# Refining an antibody against TusA

The starting design is an antibody Fv of 232 residues, set against a patch of helices, strands and loop on the sulfur carrier protein TusA from Histophilus somni. All structures here are computed, and every effect on binding is predicted from those models rather than measured.

TusA sequence: MTDIIVTQTLNTIGLRCPEPIMLLRKKIRHMQEGETLLILADDPATTRDIPSFCQFMDHNLLKSDLENTPFKYWIKKGK

Starting design: VH: EVQLVQSGAEVKKPGESLKISCKGSGYSFAANWIAWVRQMPGKGLEWMGMIFPSTSDTRYSPSFQGQVTISADKSITTAYLQWSSLKASDTAMYYCARDKPLALIPLDYWGQGTLVTVSS VL: DIVMTQTPLSSPVTLGQPASISCRSSQSLLNMFEMQQLSWLQQRPGQPPRLLIYKASDRFSGVPDRFSGSGAGTDFTLKISRVEAEDVGVYYCMQDVQDPPTFGGGTKVEIK

Structure prediction before any mutation:
Amino acid sequence: MTDIIVTQTLNTIGLRCPEPIMLLRKKIRHMQEGETLLILADDPATTRDIPSFCQFMDHNLLKSDLENTPFKYWIKKGK
Amino acid sequence: EVQLVQSGAEVKKPGESLKISCKGSGYSFAANWIAWVRQMPGKGLEWMGMIFPSTSDTRYSPSFQGQVTISADKSITTAYLQWSSLKASDTAMYYCARDKPLALIPLDYWGQGTLVTVSS
Amino acid sequence: DIVMTQTPLSSPVTLGQPASISCRSSQSLLNMFEMQQLSWLQQRPGQPPRLLIYKASDRFSGVPDRFSGSGAGTDFTLKISRVEAEDVGVYYCMQDVQDPPTFGGGTKVEIK
């Protein structure tokens, strides 16, 4: 799938651990199952924290772009 | 296939500078951490530090902070470990290894090692 | 720094018999996402280390199923169900739950 329809965007550029994860958790809690969030980040800690969060919370990390800053993560909310 | 190819063995004298390299191929070099690990002769493994090439974010073990410099050039998919002034106690095998953060798999592929010998 | 203590230091084993290696950490290796951040590496004579197990029990690609990892918190075990000649080498546990990552002192597996 090369086209991902984004429902919401969260900008965490300039923020550092734990703030990006705290904001992600808050944002996705208020989303509906199946909606897609694009999160922007420049903290390298997110490269491990966001995949870990998705695995733990059973959200689907559809795509990531870590080649350049800002990092981009596309997350589909699960249950 | 993922490969990490390190520069060749070095024989140096105390006080000399040195820069050794680790070239990655077969994966997105910029989007994965590269770590450096020291193994002194007959000893175990010591984590020295790592770099995320896309941001140049660099982290050091406290034991190595200020002792070495870790850098990367993503345009040639190469990471570096360098000393400004070598000591005899720097004699060791040095490995680079990849940390694949999106898959949550640490140190999944290793270079072949670079033997550095420092003697007067 | 988290101290990683391995036992035994040396494990001579008859071919085809099991081997068991223990790793104990000075602090829990469980992270906030309930992952056990413990890995096992193998270093055969004259070779670089290679990853065997991560997340305490997940087998890395290409690793034979005779290798298994278990444990949680501060106590972890690597088991080799039937030791083969190619399993000779030094085995290291490693934590990456907090910086700096640290290794155990190693366990040498050898054929007797």
């Amino acid at each position: 799938m090369t086209d991902i329809i984004v429902t919401q965007t969260l900008n965490t550029i300039g923020l550092r651990c734990p703030e990006p994860i705290m904001l992600l958790r808050k944002k996705i809690r208020h989303m509906q199952e199946g909606e897609t969030l694009l999160i922007l980040a420049d903290d390298p800690a997110t490269t491990r924290d966001i995949p870990s969060f998705c695995q733990f919370m059973d959200h689907n990390l559809l795509k990531s772009d870590l080649e350049n800053t800002p990092f981009k993560y596309w997350i589909k909310k699960g249950k | 296939e993922v490969q990490l190819v390190q520069s060749g063995a070095e024989v140096k004298k105390p006080g000399e500078s040195l820069k050794i390299s680790c070239k990655g191929s077969g994966y997105s070099f910029a989007a994965n951490w590269i770590a450096w690990v020291r193994q002194m002769p007959g000893k175990g493994l010591e984590w020295m530090g790592m770099i995320f090439p896309s941001t140049s974010d660099t982290r050091y073990s406290p034991s190595f902070q200020g002792q070495v410099t870790i850098s990367a050039d993503k345009s040639i998919t190469t990471a570096y470990l360098q000393w400004s002034s070598l000591k005899a106690s720097d004699t060791a095998m040095y490995y680079c290894a990849r940390d694949k953060p999106l898959a949550l798999i640490p140190l999944d592929y290793w270079g072949q090692g670079t033997l550095v010998t420092v003697s007067s | 720094d988290i101290v990683m203590t391995q036992t035994p230091l040396s494990s001579p084993v008859t071919l085809g018999q099991p081997a068991s290696i223990s790793c104990r950490s000075s602090q829990s290796l469980l992270n906030m996402f309930e992952m056990q951040q413990l890995s096992w590496l193998q270093q055969r004579p004259g070779q670089p280390p290679r990853l065997l197990i991560y997340k305490a029990s997940d087998r890395f690609s290409g690793v034979p199923d005779r290798f298994s990892g278990s444990g949680a918190g501060t106590d972890f075990t690597l088991k080799i169900s039937r030791v083969e000649a190619e399993d000779v080498g030094v085995y290291y546990c490693m934590q990456d739950v907090q910086d700096p990552p640290t290794f155990g002192g190693g366990t040498k597996v050898e054929i007797k």

Numbering runs sequentially along each chain, and antibody residues are marked VH or VL. The first two VH loops, CDR-H1 and CDR-H2, cover TusA P44, T47, L66, E67 and F71, while CDR-H3 reaches TusA T47, P51, S64 and L66. VL takes the helical stretch from TusA S52 to F56. Each round makes one substitution in the parent sequence, meaning the best design so far.

1. If P to R at VH position 101 is introduced, the predicted verdict for binding is improvement. This CDR-H3 proline rests on TusA T47. Arginine keeps that contact and reaches TusA R48, which brings two positive charges close together. Gains elsewhere may outweigh the repulsion, including a hydrogen bond from the VL D96 backbone to TusA R48 and contact between VH L104 and TusA Q55. The arginine joins the parent sequence.

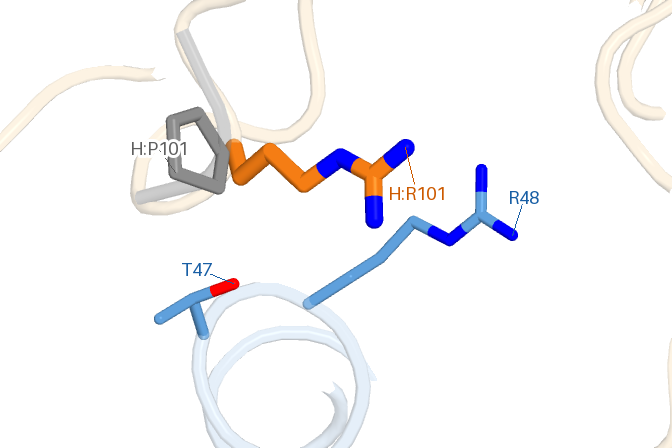
P to R at VH position 101, with the old side chain in gray, the new one in orange, and TusA T47 and R48 in blue. Dashes in these pictures mark polar contacts in a single prediction; the discussion ignores those that don't recur across predictions.

2. The L to V change at VH position 102 is about neutral for predicted binding. Leucine, in CDR-H3, lies against TusA S64 and L66. Valine keeps L66 and trades S64 for P51, apparently an even exchange. The parent sequence keeps leucine.

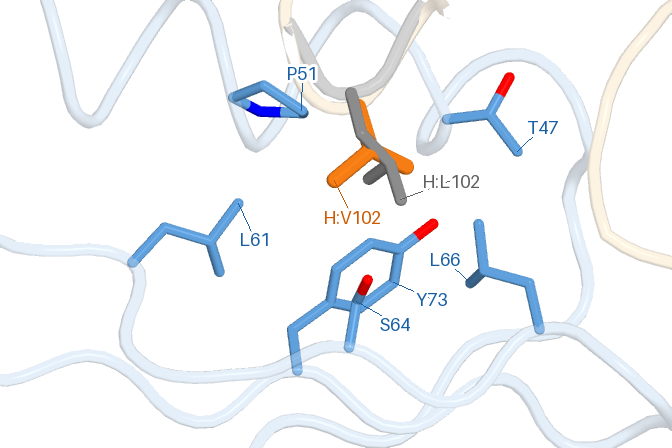
L to V at VH position 102, with TusA residues including P51, S64 and L66.

3. F to Y at VH position 52 is worth a look, because it greatly impairs predicted binding. The CDR-H2 phenylalanine nestles among TusA T47, L66 and F71. Tyrosine replaces the L66 packing with a hydrogen bond to that residue's backbone, while VH S54 loses its own bond there and VH L104 loses TusA S52 and Q55. The added hydroxyl seems to displace an existing partner. Phenylalanine stays.

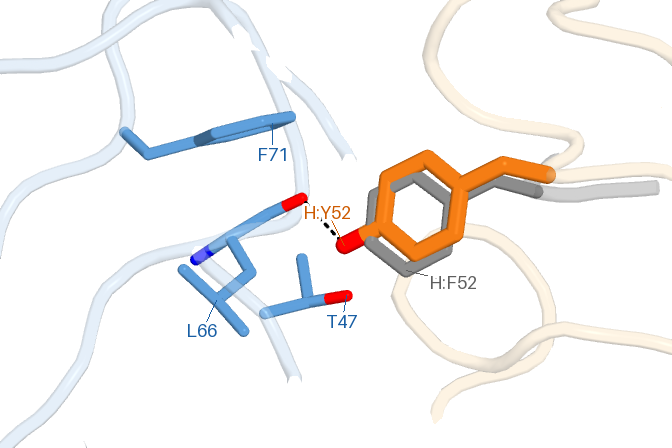
F to Y at VH position 52, beside TusA T47, L66 and F71.

4. For the binder carrying T to I at VH position 55, modelled association with TusA is slightly favored over the parent sequence. Threonine, in CDR-H2, touches TusA F71, and isoleucine adds P44. A little more hydrocarbon probably suits these nonpolar rings. Isoleucine is carried forward.

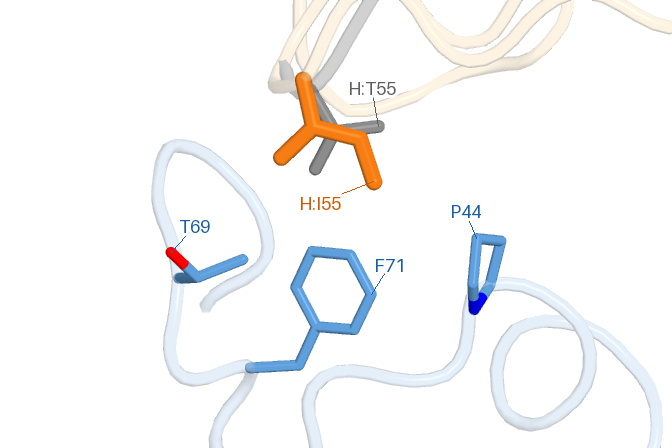
T to I at VH position 55, beside TusA P44, T69 and F71.

5. The predicted change in binding for I to W at VH position 55 is a large decrease. Isoleucine sits against TusA P44 and F71, but the tryptophan variant cannot be placed reliably. The double ring may be too bulky, though there are no dependable contacts to confirm it. Isoleucine remains.

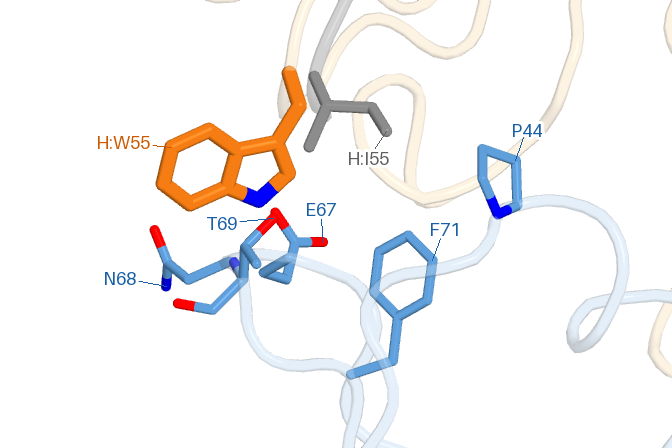
I to W at VH position 55, with TusA residues including P44, N68 and F71.

6. If S to R at VH position 28 is introduced, binding is expected to stay about the same. In CDR-H1, serine's hydrogen bond to TusA E67 becomes a salt bridge, while VH S54 loses a bond to the TusA N68 backbone. Gain and loss may cancel, and the substitution is dropped.

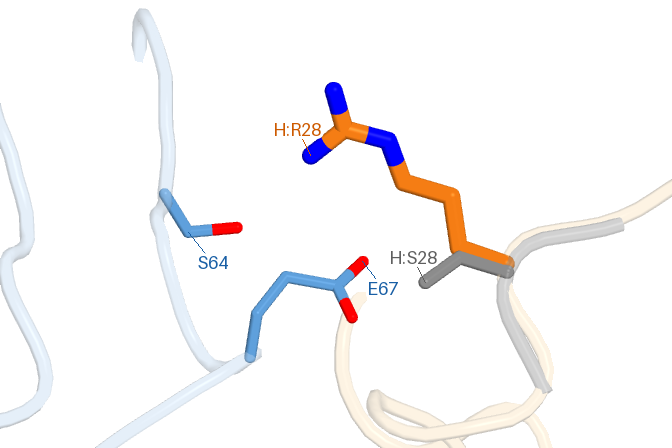
S to R at VH position 28, beside TusA S64 and E67.

7. The A to V change at VH position 31 helps predicted binding slightly. Alanine, in CDR-H1, meets only TusA L66, whereas valine also covers E67. The broader packing appears to make up for lost hydrogen bonds, from VH S28 to TusA E67 and from VH S54 to the backbone of TusA E67 and N68. Valine enters the parent sequence.

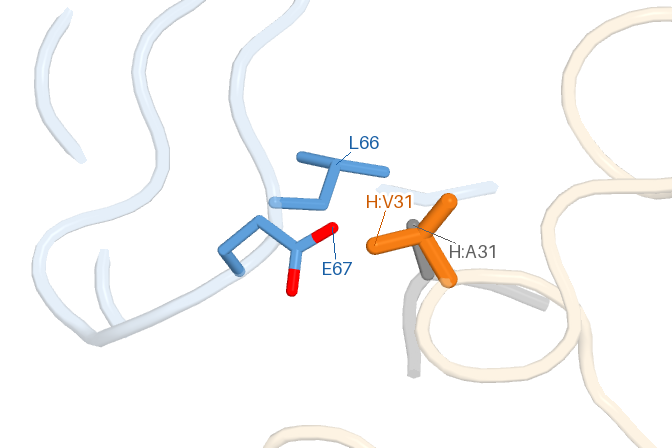
A to V at VH position 31, beside TusA L66 and E67.

8. R to M at VH position 101 deserves a look, because it sharply weakens predicted binding. Methionine removes the positive charge beside TusA R48 and touches both T47 and R48, and VH D99 gains a salt bridge to that arginine. However, VH L104 loses TusA S52 and Q55. VH R101 may help position CDR-H3 against the helix, although the contacts do not fully explain so large a drop. Arginine stays.

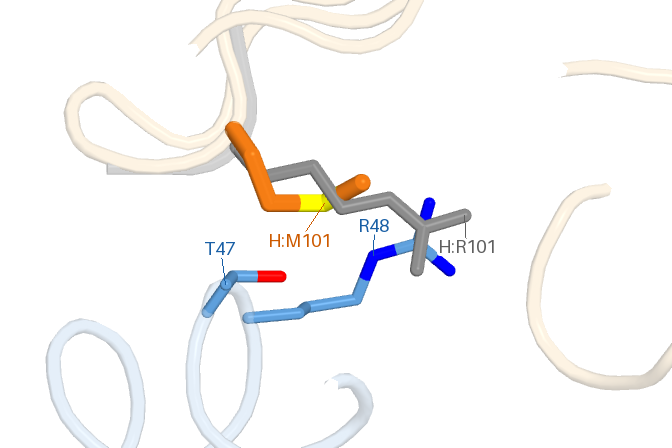
R to M at VH position 101, beside TusA T47 and R48.

9. For the binder carrying K to N at VH position 100, predicted association is favored over the parent sequence. Neither residue makes lasting contact with the target from this CDR-H3 site, but VL M35 now reaches TusA Q55. The benefit is presumably indirect, perhaps through loop shape or reduced positive charge. Asparagine is kept.

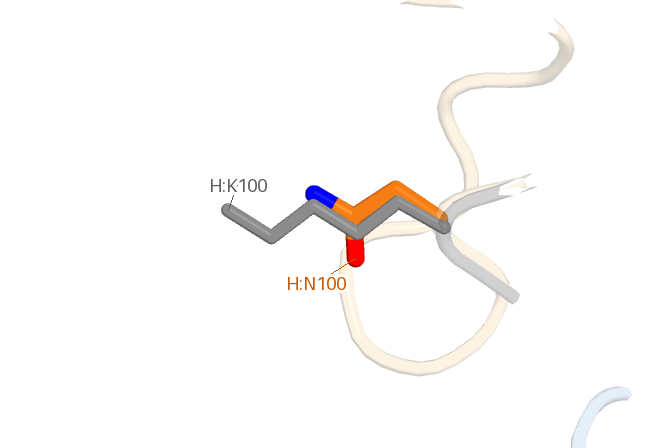
K to N at VH position 100, with no TusA residue near enough to draw.

10. The computed change in binding for A to K at VH position 103 is essentially none. Neither side chain engages TusA consistently, which probably explains why this CDR-H3 position accepts extra length and charge. The parent sequence is unchanged.

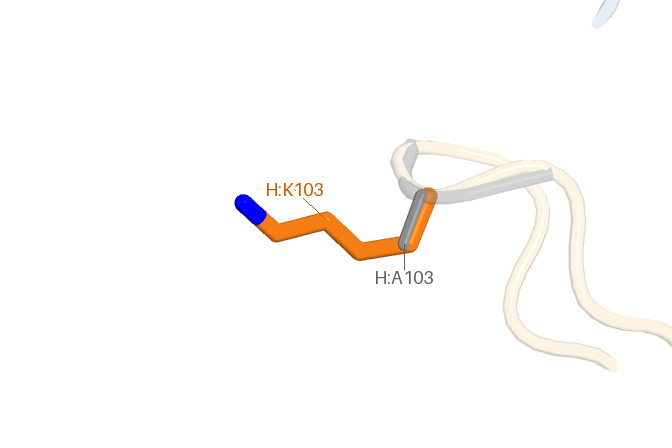
A to K at VH position 103, with no TusA residue close enough to show.

11. If F to N at VL position 33 is introduced, the predicted verdict is severe impairment of binding. This CDR-L1 phenylalanine spreads across TusA I21, D49, S52, F53 and F56. Asparagine hydrogen bonds to TusA S52 and the D49 backbone, but no longer packs against I21 or D49. The contact between VL M35 and TusA Q55 also goes. Polar bonds seem a poor replacement for a ring on this largely hydrophobic patch, and phenylalanine is retained.

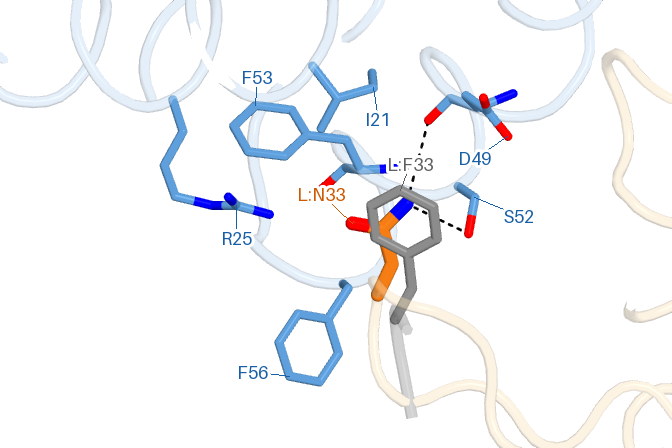
F to N at VL position 33, with TusA residues including I21, D49, S52, F53 and F56.

12. The F to L change at VH position 52 is roughly neutral for modelled binding. Leucine holds TusA F71 but gives up T47 and L66, and VH L102 also loses TusA L66. New contacts may compensate, with VH R59 on TusA P44 and VL M32 on TusA I21. The site appears to tolerate a smaller nonpolar group better than tyrosine's hydroxyl. The parent sequence keeps phenylalanine.

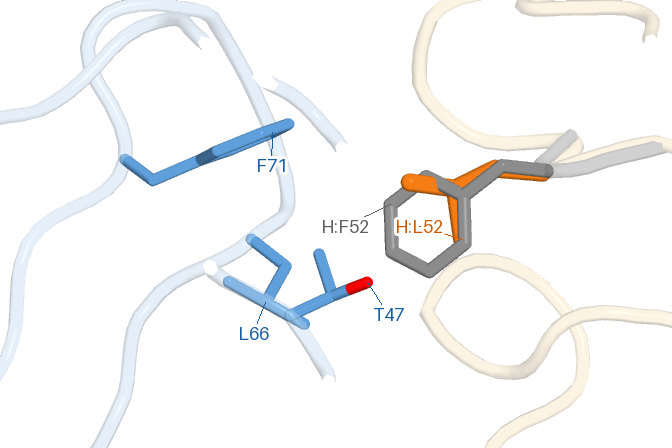
F to L at VH position 52, beside TusA T47, L66 and F71.

13. L to W at VH position 102 merits a look, because it impairs predicted binding. Leucine leans on TusA L66, whereas tryptophan lies against L61 and K63. The large ring may not fit where leucine or valine does. It is not adopted.

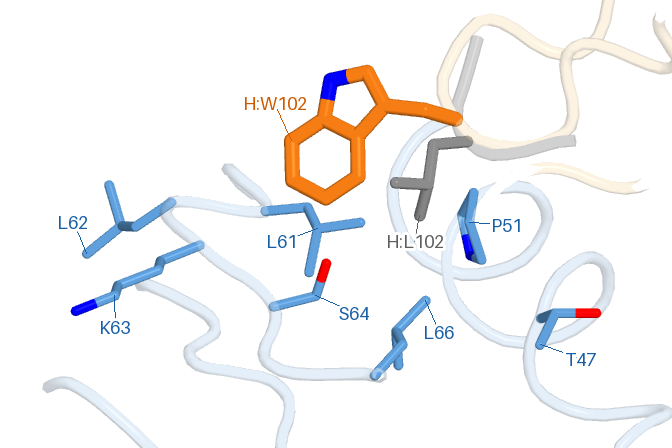
L to W at VH position 102, with TusA residues including L61, K63 and L66.

14. For the binder carrying L to S at VH position 102, computed association is about on par with the parent sequence. Serine loses TusA L66 and only grazes T47 and P51. That contact with L66 therefore looks dispensable, which points to bulk as tryptophan's problem in the previous round. Leucine stays.

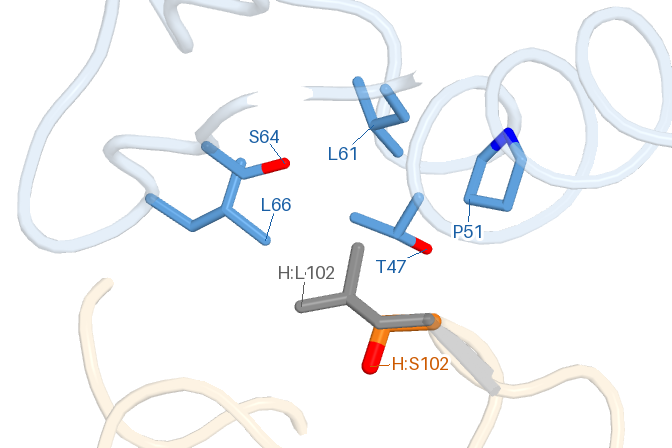
L to S at VH position 102, with TusA residues including T47, P51 and L66.

15. The expected change in binding for V to H at VH position 31 is a decrease. Histidine covers TusA L66 and E67 as valine does, adding hydrogen bonds to the E67 side chain and backbone. VH K74 also gains a salt bridge to TusA E67, while VL M35 loses TusA Q55. The contacts alone do not explain the decline, but the new bonds may fail to repay the cost of stripping water from polar groups. Valine remains.

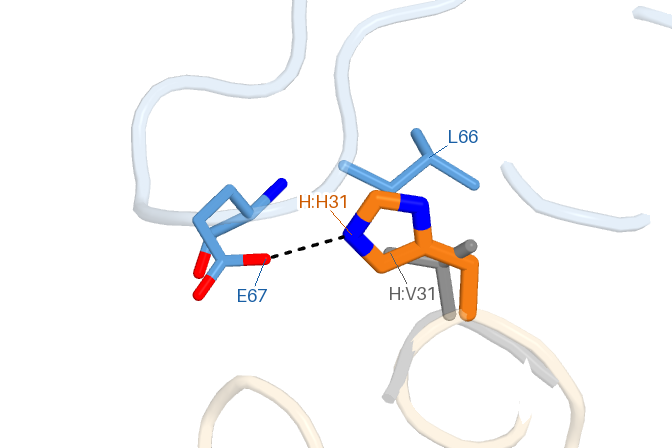
V to H at VH position 31, beside TusA L66 and E67.

16. If A to K at VH position 30 is introduced, the predicted verdict for binding is little change. The CDR-H1 alanine just brushes TusA E67. Lysine lies along it and forms a salt bridge, and VH L102 picks up TusA P51. Competition from water may leave the charge pair with little net value. Lysine is not carried forward.

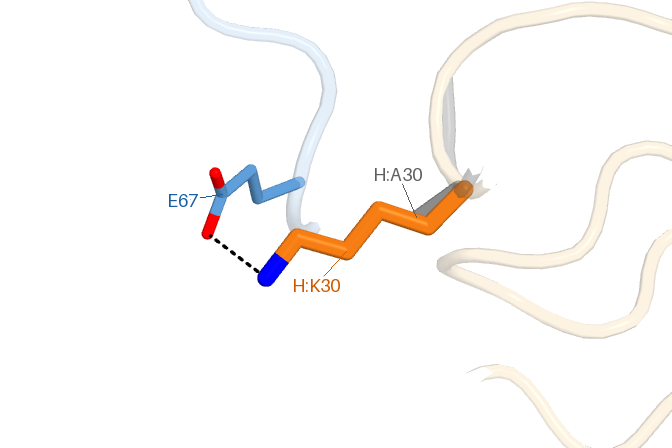
A to K at VH position 30, beside TusA E67.

The best design carries four VH substitutions: A to V at position 31, T to I at position 55, K to N at position 100 and P to R at position 101. It is predicted to bind far better than the starting design, and its interface is modelled with confidence.

Final design: VH: EVQLVQSGAEVKKPGESLKISCKGSGYSFAVNWIAWVRQMPGKGLEWMGMIFPSISDTRYSPSFQGQVTISADKSITTAYLQWSSLKASDTAMYYCARDNRLALIPLDYWGQGTLVTVSS VL: DIVMTQTPLSSPVTLGQPASISCRSSQSLLNMFEMQQLSWLQQRPGQPPRLLIYKASDRFSGVPDRFSGSGAGTDFTLKISRVEAEDVGVYYCMQDVQDPPTFGGGTKVEIK

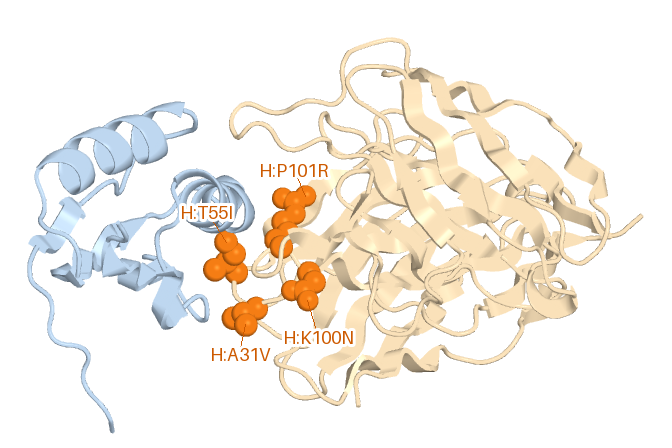
The whole final complex, with TusA in pale blue, the antibody in pale orange, and the side chains that differ from the start as orange spheres.

The predictions favor well-fitted nonpolar side chains on two patches of TusA. On the helical patch around TusA I21, F53 and F56, they favor the ring of VL F33. Around TusA L66 and F71, they favor valine at VH position 31, phenylalanine or leucine at VH position 52, and isoleucine at VH position 55. Polar contacts at untested positions accompany this packing: VH W33 with TusA T47, VH S54 with the TusA L66 backbone, VL K55 with TusA Q55, and VL D96 with TusA R48.

In CDR-H3, the models prefer asparagine at VH position 100 and arginine at VH position 101, despite the nearby TusA R48, with VH L104 lying against the target helix. VH position 102 accepts leucine, valine or serine. Added salt bridges to TusA E67 bring no predicted gain. The predictions argue against tryptophan at VH positions 55 and 102, methionine at VH position 101, and putting hydrogen-bonding side chains in place of the nonpolar ones at VH positions 31 and 52 or VL position 33.